# Mutations in a minibinder directed at a retrotransposon gag family protein

The target was a retrotransposon gag family protein.

Target sequence: MEEWIRTFDKLLNAVNCPADQRVSSAVYYLTKAADNWWSTAGPDLLQNPDFGWEEFKEELRGQFYTERIKGIKCEEFLRLKQKGATVQDYYDQYVELMRFAQDIVPDEASKARRFVRGLDWNVRGAIAPFMCTTLKEAYDRAS

Starting binder sequence: SESRRERERRRRIRAKAELIVELVAEMGEELGLSDAETDELLEVFLSFMDPASRRMARRVRREELA

The predicted pose of the binder on its target:
Amino acid sequence: MEEWIRTFDKLLNAVNCPADQRVSSAVYYLTKAADNWWSTAGPDLLQNPDFGWEEFKEELRGQFYTERIKGIKCEEFLRLKQKGATVQDYYDQYVELMRFAQDIVPDEASKARRFVRGLDWNVRGAIAPFMCTTLKEAYDRAS
Amino acid sequence: SESRRERERRRRIRAKAELIVELVAEMGEELGLSDAETDELLEVFLSFMDPASRRMARRVRREELA
Repeated sequence: MEEWIRTFDKLLNAVNCPADQRVSSAVYYLTKAADNWWSTAGPDLLQNPDFGWEEFKEELRGQFYTERIKGIKCEEFLRLKQKGATVQDYYDQYVELMRFAQDIVPDEASKARRFVRGLDWNVRGAIAPFMCTTLKEAYDRAS
Repeated sequence: SESRRERERRRRIRAKAELIVELVAEMGEELGLSDAETDELLEVFLSFMDPASRRMARRVRREELA
């Protein structure tokens, strides 16, 4: 993404793209998260008459950084297991990380199921039969 | 002389065309484009340029692919 912005900027300068056409030219090539971000934020940003190519690059760099951090935290959530930690320490990390993985645990039942699956064997075996439907219930029973 | 000025002008046009073709190729690589798709991308950027510069860039691109 950062390299893309730099290359695109050089290209626009080399062809003398008019300043008022640079943002519209670039947004055509946005993908995935950046395209979704622009669909949501773009109309409001464009209401500012001073919003141009330099402002667009700064906003896009910020979104790239934000998406990288979200991805890192989501990977941490996917790998999170109790692994000998206390149930409370595991739960505290779980709650902190699950906000970056809403697609994976979209409701309380899915939050509970994944939490229980990550518990150490002895704890998991003790509470799995309860079929906990909320994360808090699962935590209360595991502790 | 007149012919020196023409050679200098052509060199400047060619140098700019080489830069543009190189940058478009870099973008095509980053975006995972085929050679045909990269040629389409090149044409988008060439639409901002004068006819002589467009002709030179197409020539440079063709030479690069040969």

All structures and binding outcomes described here were predicted by computation, and none was measured in an assay.

## Trial 1: Phe45→His

Phe45→His scored far below the starting design, which served as the reference, and was discarded. Phe45, on the binder's second helix, had rested against target Phe8, Leu11, Leu12 and Val15. The histidine variant could not be placed reliably on the target. A smaller, polar ring was probably a poor match for this hydrophobic patch.

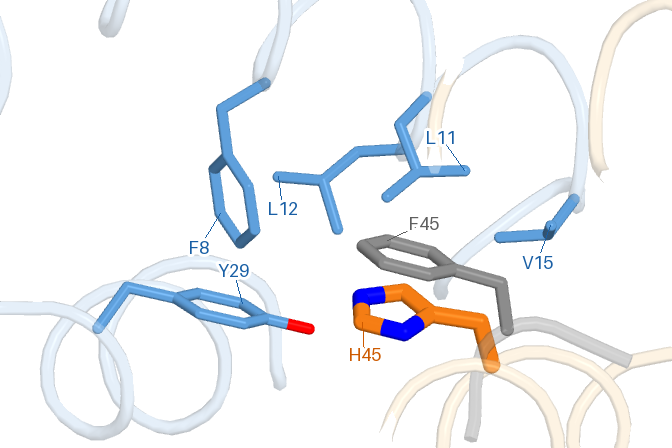
Phe45→His beside target Phe8, Leu11, Leu12, Val15 and Tyr29, with the old side chain in gray, the new one in orange and target residues in blue. The close-ups each come from a single predicted structure, whose polar contacts are dashed; the discussion ignores those that don't recur across predictions.

## Trial 2: Leu23→Phe

Leu23→Phe ranked far lower than the reference and was not kept. From the binder's first helix, Leu23 had packed against target Thr7, Lys10 and Leu11, whereas the variant gave no dependable binding geometry. Phenylalanine is also hydrophobic, so its larger, rigid ring may simply not have fitted.

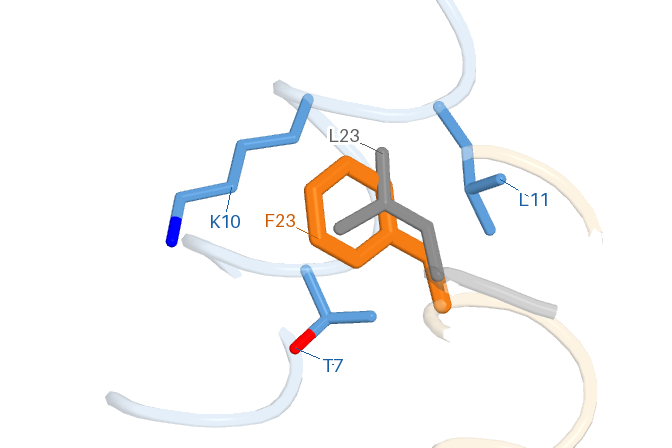
Leu23→Phe with target Thr7, Lys10 and Leu11.

## Trial 3: Leu23→Glu + Leu31→Pro

Leu23→Glu + Leu31→Pro was expected to reduce affinity greatly and was dropped. No credible complex emerged. Glutamate put a charge where binder Leu23 had met target Leu11. Binder Leu31 had only grazed target Trp4 and Tyr29, but proline lacks a backbone amide hydrogen and could have distorted the first helix. Either mutation might have been responsible.

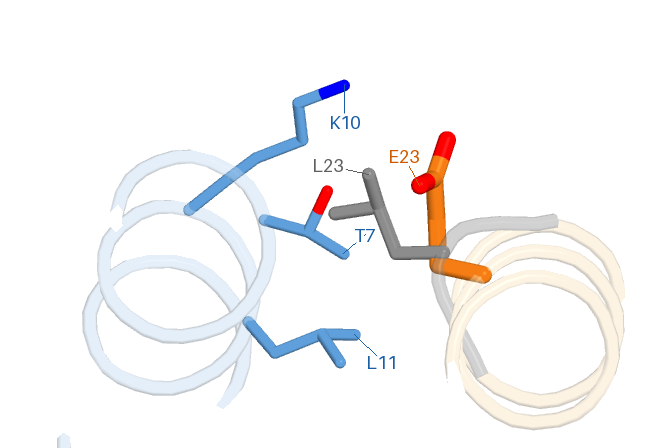
Leu23→Glu with target Thr7, Lys10 and Leu11.

## Trial 4: Leu31→Trp

Leu31→Trp underperformed the reference by a wide margin in silico and was rejected. The leucine's faint contacts with target Trp4 and Tyr29 gave way to a complex too uncertain to interpret. Light contact evidently need not mean spare room, and the bulky indole may have crowded the target or the binder's own helices.

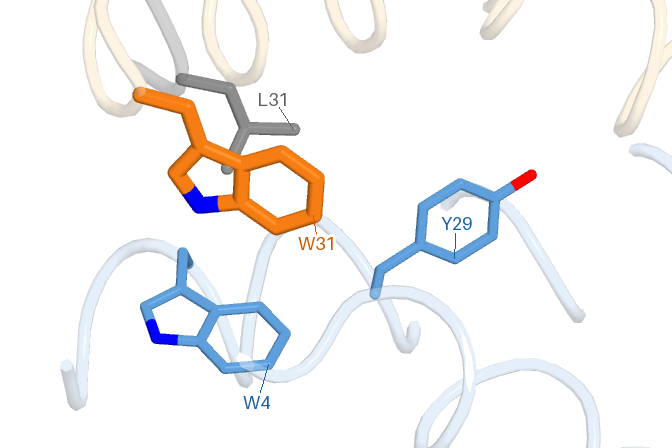
Leu31→Trp with target Trp4 and Tyr29.

## Trial 5: Ile20→Val + Leu41→Tyr

Ile20→Val + Leu41→Tyr scored below the reference, and neither mutation was retained. On the binder's first helix, Ile20 had touched target Ala14 and Val15, while the shorter valine reached only Val15. On the second helix, Tyr41 kept the leucine's packing against target Tyr29 and added a backbone hydrogen bond to it.

Binder Val44 and Phe45 gained contacts with target Tyr28 and Tyr29, respectively, but binder Lys16 lost its hydrogen bond to the target's Ala14 backbone. This trial alone could not assign the decline to either mutation.

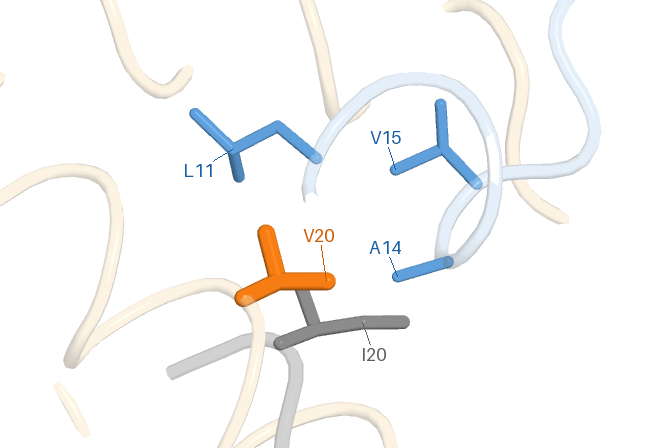
Ile20→Val with target Leu11, Ala14 and Val15.

## Trial 6: Val44→Arg

Val44→Arg ranked higher than the starting design and became the reference. Val44, on the binder's second helix, had scarcely reached target Tyr29, whereas arginine packed against both Tyr28 and Tyr29. Its long chain and flat, positively charged tip suit aromatic rings, and this added reach probably accounted for the gain.

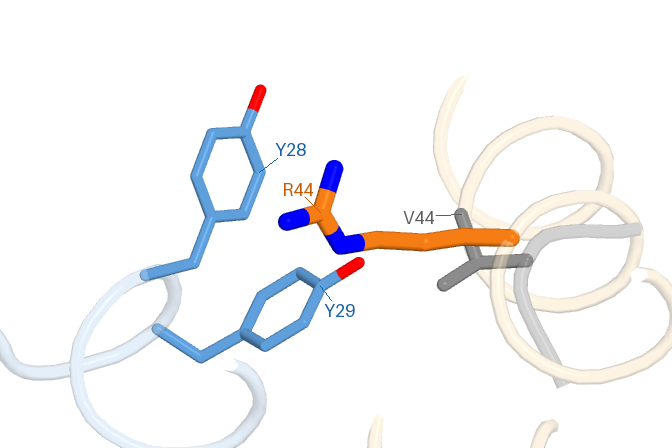
Val44→Arg with target Tyr28 and Tyr29.

## Trial 7: Lys16→Arg + Phe48→Leu

With Lys16→Arg + Phe48→Leu, predicted binding was reduced, so the reference stood. Lys16, on the binder's first helix, only brushed target Ala14 and Asn16 in this reference, and arginine formed a hydrogen bond to the Ala14 backbone. On the second helix, Leu48 kept the phenylalanine's contacts with target Val15 and Cys17 but missed Pro18. Binder Phe45 also lost target Leu12. The lost packing may have outweighed the new bond, although the mutations were not tested separately.

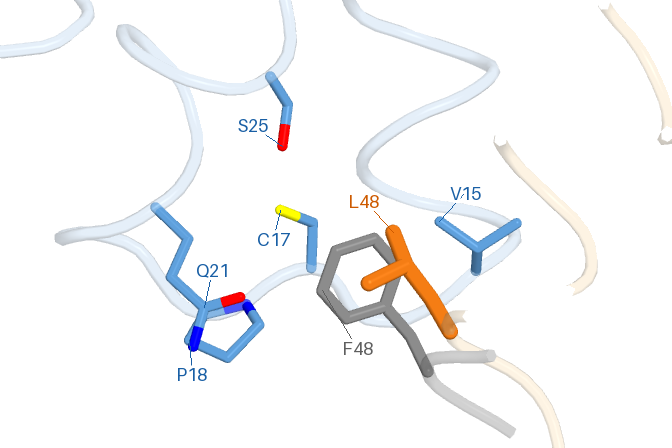
Phe48→Leu with target Val15, Cys17, Pro18, Gln21 and Ser25.

## Trial 8: Leu41→Tyr

Leu41→Tyr on its own underperformed the reference in silico and was set aside. Tyrosine packed against target Tyr29 as leucine had, but binder Leu31, which leaned on the same residue in the reference, lost that contact. The larger ring may have disturbed its neighbors without adding anything useful.

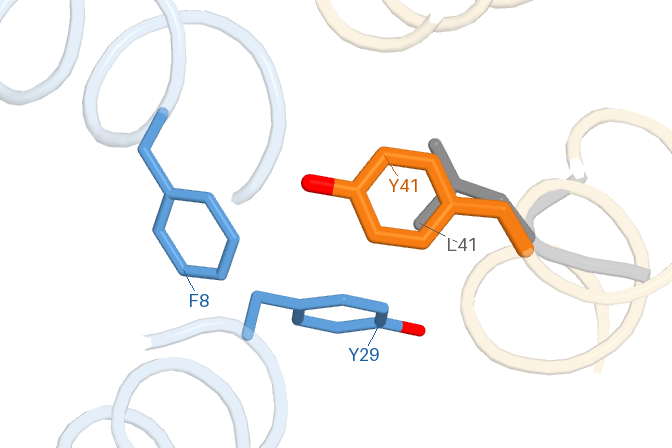
Leu41→Tyr with target Phe8 and Tyr29.

## Trial 9: Ile20→Glu

Predicted binding was sharply reduced by Ile20→Glu, which was not adopted. Binder Ile20 had covered target Ala14 and Val15, and with glutamate the binder found no convincing position. Burying a carboxylate against these nonpolar residues would strip away its water without supplying a charged partner, a likely cause of the drop.

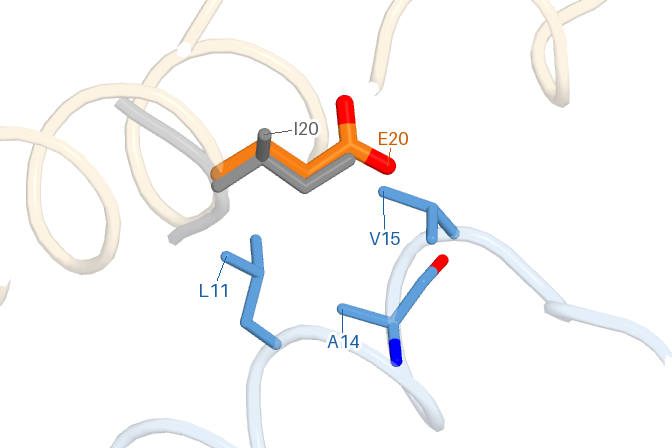
Ile20→Glu with target Leu11, Ala14 and Val15.

## Trial 10: Leu23→Tyr + Phe45→Arg

Leu23→Tyr + Phe45→Arg ranked far lower than the reference and was discarded. Binder Leu23 had contacted target Lys10 and Leu11, and binder Phe45 had spanned target Phe8, Leu11, Leu12, Val15 and Tyr29. The variant yielded no trustworthy arrangement. It combined a bulky ring at one site with a charge facing the hydrophobic patch at the other, and earlier trials suggested that either could be costly.

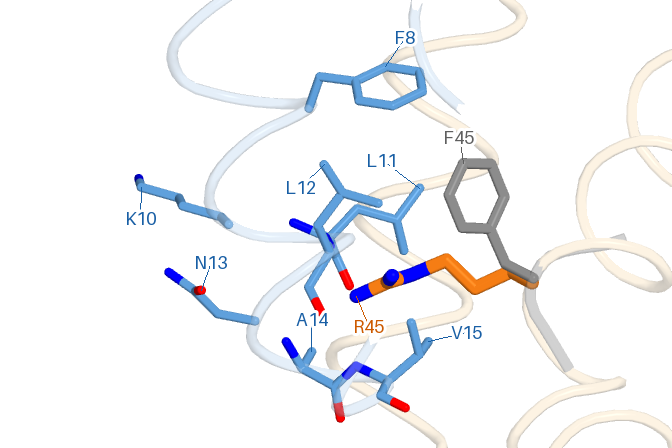
Phe45→Arg, with the variant overlaid on the earlier design's pose, near target Phe8, Leu11, Leu12 and Val15.

## Trial 11: Arg44→Ile

Arg44→Ile was expected to reduce affinity, and arginine was retained. Isoleucine touched target Tyr29 but, unlike arginine, did not reach Tyr28. Binder Met27 and Leu31 also lost their contacts with target Thr7 and Tyr29, respectively. Together with the earlier valine, this suggested that short, branched side chains served the position less well than a long, cationic one.

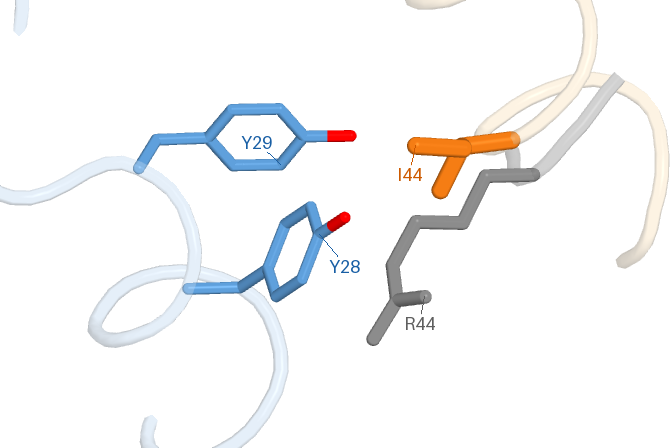
Arg44→Ile with target Tyr28 and Tyr29.

## Trial 12: Glu30→Gln

Glu30→Gln outperformed the reference in silico and replaced it, carrying Arg44 forward. Glu30, on the binder's first helix, had packed against target Trp4 and hydrogen-bonded to its backbone. Glutamine kept that bond, added another to target Thr7, and packed against Glu3 instead. Binder Phe45 also gained a contact with target Ser25.

Glu30 had lain close to the like charge of target Glu3 in the starting design. A neutral amide plausibly removed that repulsion while also supplying a hydrogen-bond donor.

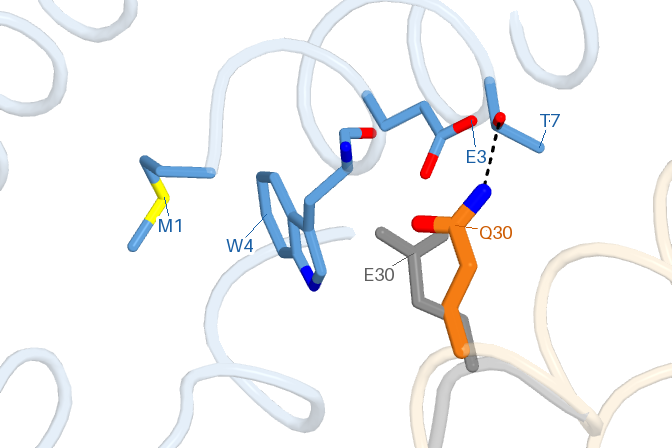
Glu30→Gln with target Met1, Glu3, Trp4 and Thr7.

## Trial 13: Leu41→Tyr

In the Gln30 background, Leu41→Tyr scored far below the reference and was not kept. Tyrosine extended the leucine's contact with target Tyr29 to include Tyr28. However, binder Arg44 lost target Tyr29, binder Gln30 lost target Glu3, and binder Phe45 lost target Ser25. The ring appeared to gain its local contact at the expense of the wider fit.

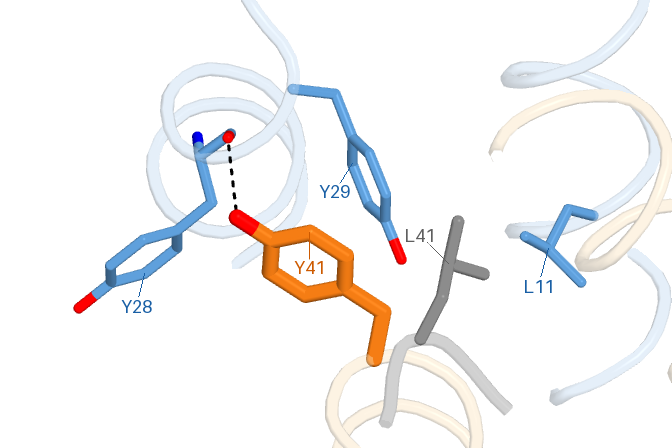
Leu41→Tyr with target Leu11, Tyr28 and Tyr29.

## Trial 14: Gln30→Pro + Arg44→Glu

Gln30→Pro + Arg44→Glu greatly reduced predicted binding, leaving the reference in place. Proline made no persistent contact with the target, forfeiting the glutamine's packing and both of its hydrogen bonds. Glu44 only skimmed target Tyr29, where arginine had engaged both tyrosines.

Binder Leu31 and Phe45 lost target Tyr29 and Ser25, respectively, and new contacts from binder Leu23 to target Thr7 and binder Met27 to target Tyr29 did not compensate. Both mutations removed interactions, so their shares of the loss remained unknown.

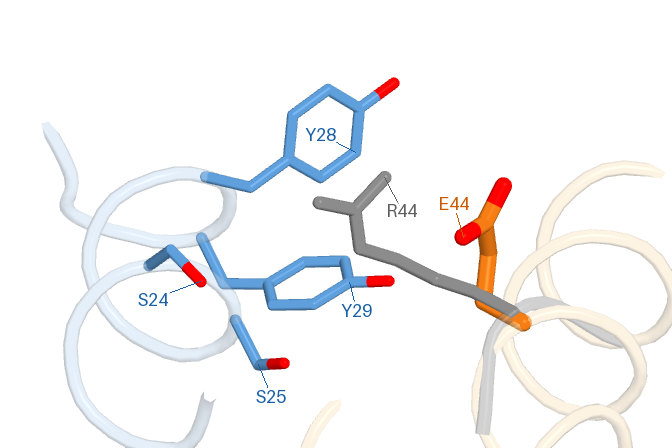
Arg44→Glu with target Ser24, Ser25, Tyr28 and Tyr29.

## Trial 15: Ile20→Val + Val24→Ala

Ile20→Val + Val24→Ala was expected to enhance affinity, and both mutations joined Gln30 and Arg44 in a new reference. Val20 preserved the isoleucine's contacts with target Ala14 and Val15. Ala24 gave up the valine's packing against target Leu11, while binder Leu19 gained a contact with target Ala14.

Two smaller side chains may have let the binder's first helix settle more comfortably. The contacts did not clearly explain the gain, however, and neither mutation was tested alone.

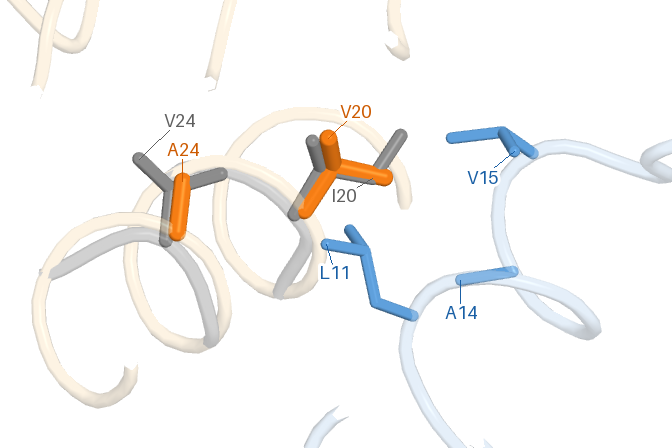
Ile20→Val + Val24→Ala with target Leu11, Ala14 and Val15.

## Trial 16: Phe45→Asp

Phe45→Asp ranked lower than the reference and was rejected. Aspartate hydrogen-bonded to target Tyr29 and packed against it, but abandoned the phenylalanine's contacts with Phe8, Leu11, Leu12, Val15 and Ser25. Binder Met27, Leu31 and Leu41 picked up target Tyr29, Trp4 and Tyr28, respectively, while binder Arg44 lost Tyr29. As with the other polar replacements here, poorer coverage of the hydrophobic patch was the likely cost.

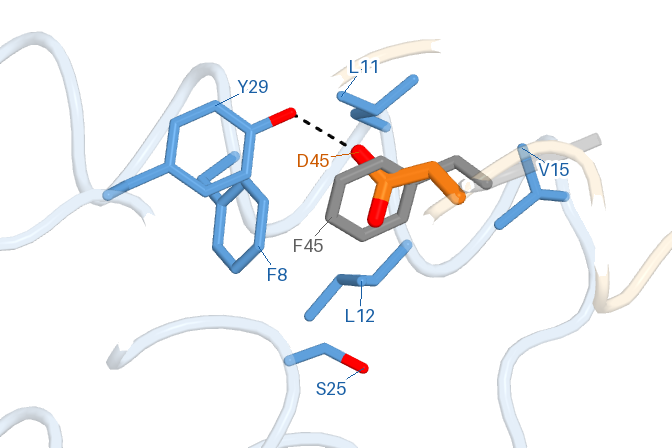
Phe45→Asp with target Phe8, Leu11, Leu12, Val15, Ser25 and Tyr29.

## Trial 17: Glu26→Lys + Leu41→Tyr

Glu26→Lys + Leu41→Tyr underperformed the reference heavily in silico and was dropped. Glu26, on the binder's first helix, had made only marginal contact with target Thr7. Lysine packed against Thr7 and formed a salt bridge with target Glu3. Tyr41 added packing on target Tyr28 and a backbone hydrogen bond to Tyr29, the residue leucine had already touched.

Meanwhile, binder Gln30 lost its bond to the target's Trp4 backbone, and binder Phe45 lost target Ser25. Earlier trials made Tyr41 a likely contributor, but the effect of Lys26 was unresolved.

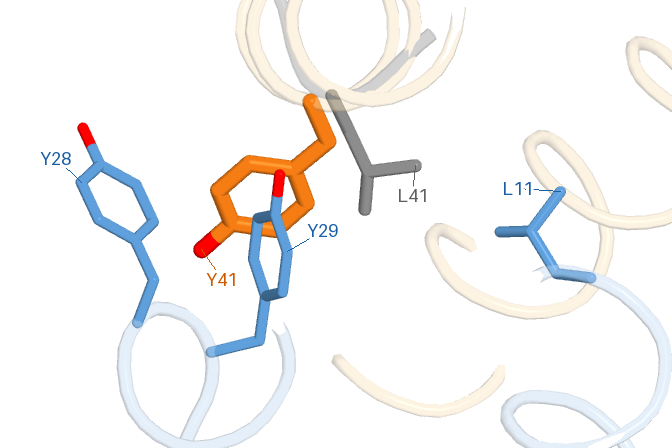
Leu41→Tyr with target Leu11, Tyr28 and Tyr29.

## Final design

The best design came from trial 15 and carried Ile20→Val + Val24→Ala + Glu30→Gln + Val44→Arg. It ranked far higher than the starting design, and its interface was predicted with confidence.

Final binder sequence: SESRRERERRRRIRAKAELVVELAAEMGEQLGLSDAETDELLERFLSFMDPASRRMARRVRREELA

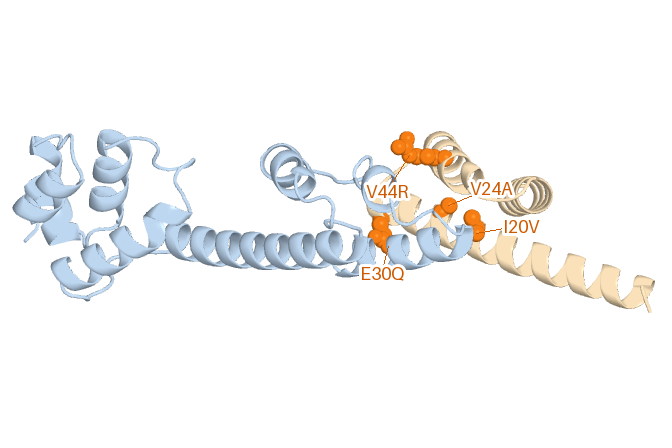
The final complex, with the target in pale blue, the binder in pale orange and side chains that differ from the start as orange spheres.

## What the predictions favored

The predictions favored close-fitting nonpolar side chains over the target's hydrophobic patch. Binder Phe45 was central, covering target Phe8, Leu11, Leu12 and Val15 and reaching Ser25 and Tyr29. Binder Leu23 suited target Lys10 and Leu11, and a compact hydrophobic residue at binder position 20 suited target Ala14 and Val15, with Val20 favored in combination with Ala24. Binder Phe48 extended the interface to target Cys17, Pro18 and Gln21, although its value was not isolated. Binder Leu19, Met27 and Met49 added packing but were never varied.

Polar residues helped at the margins. Binder position 30 favored a neutral amide that could hydrogen-bond to the target's Trp4 backbone and Thr7 without repelling Glu3. Position 44 favored a long, positive arginine beside the target's tyrosines, although only its Tyr29 contact remained in the final design. Leucine was preferred at binder positions 31 and 41, both against target Tyr29.

The predictions argued against polar or charged residues at binder position 45, an acid at 20, and large aromatic rings at 23, 31 or 41. Helical prolines also scored poorly, though they were tried only alongside other mutations. An added hydrogen bond or salt bridge did not improve predicted binding in variants that gave up established contacts elsewhere.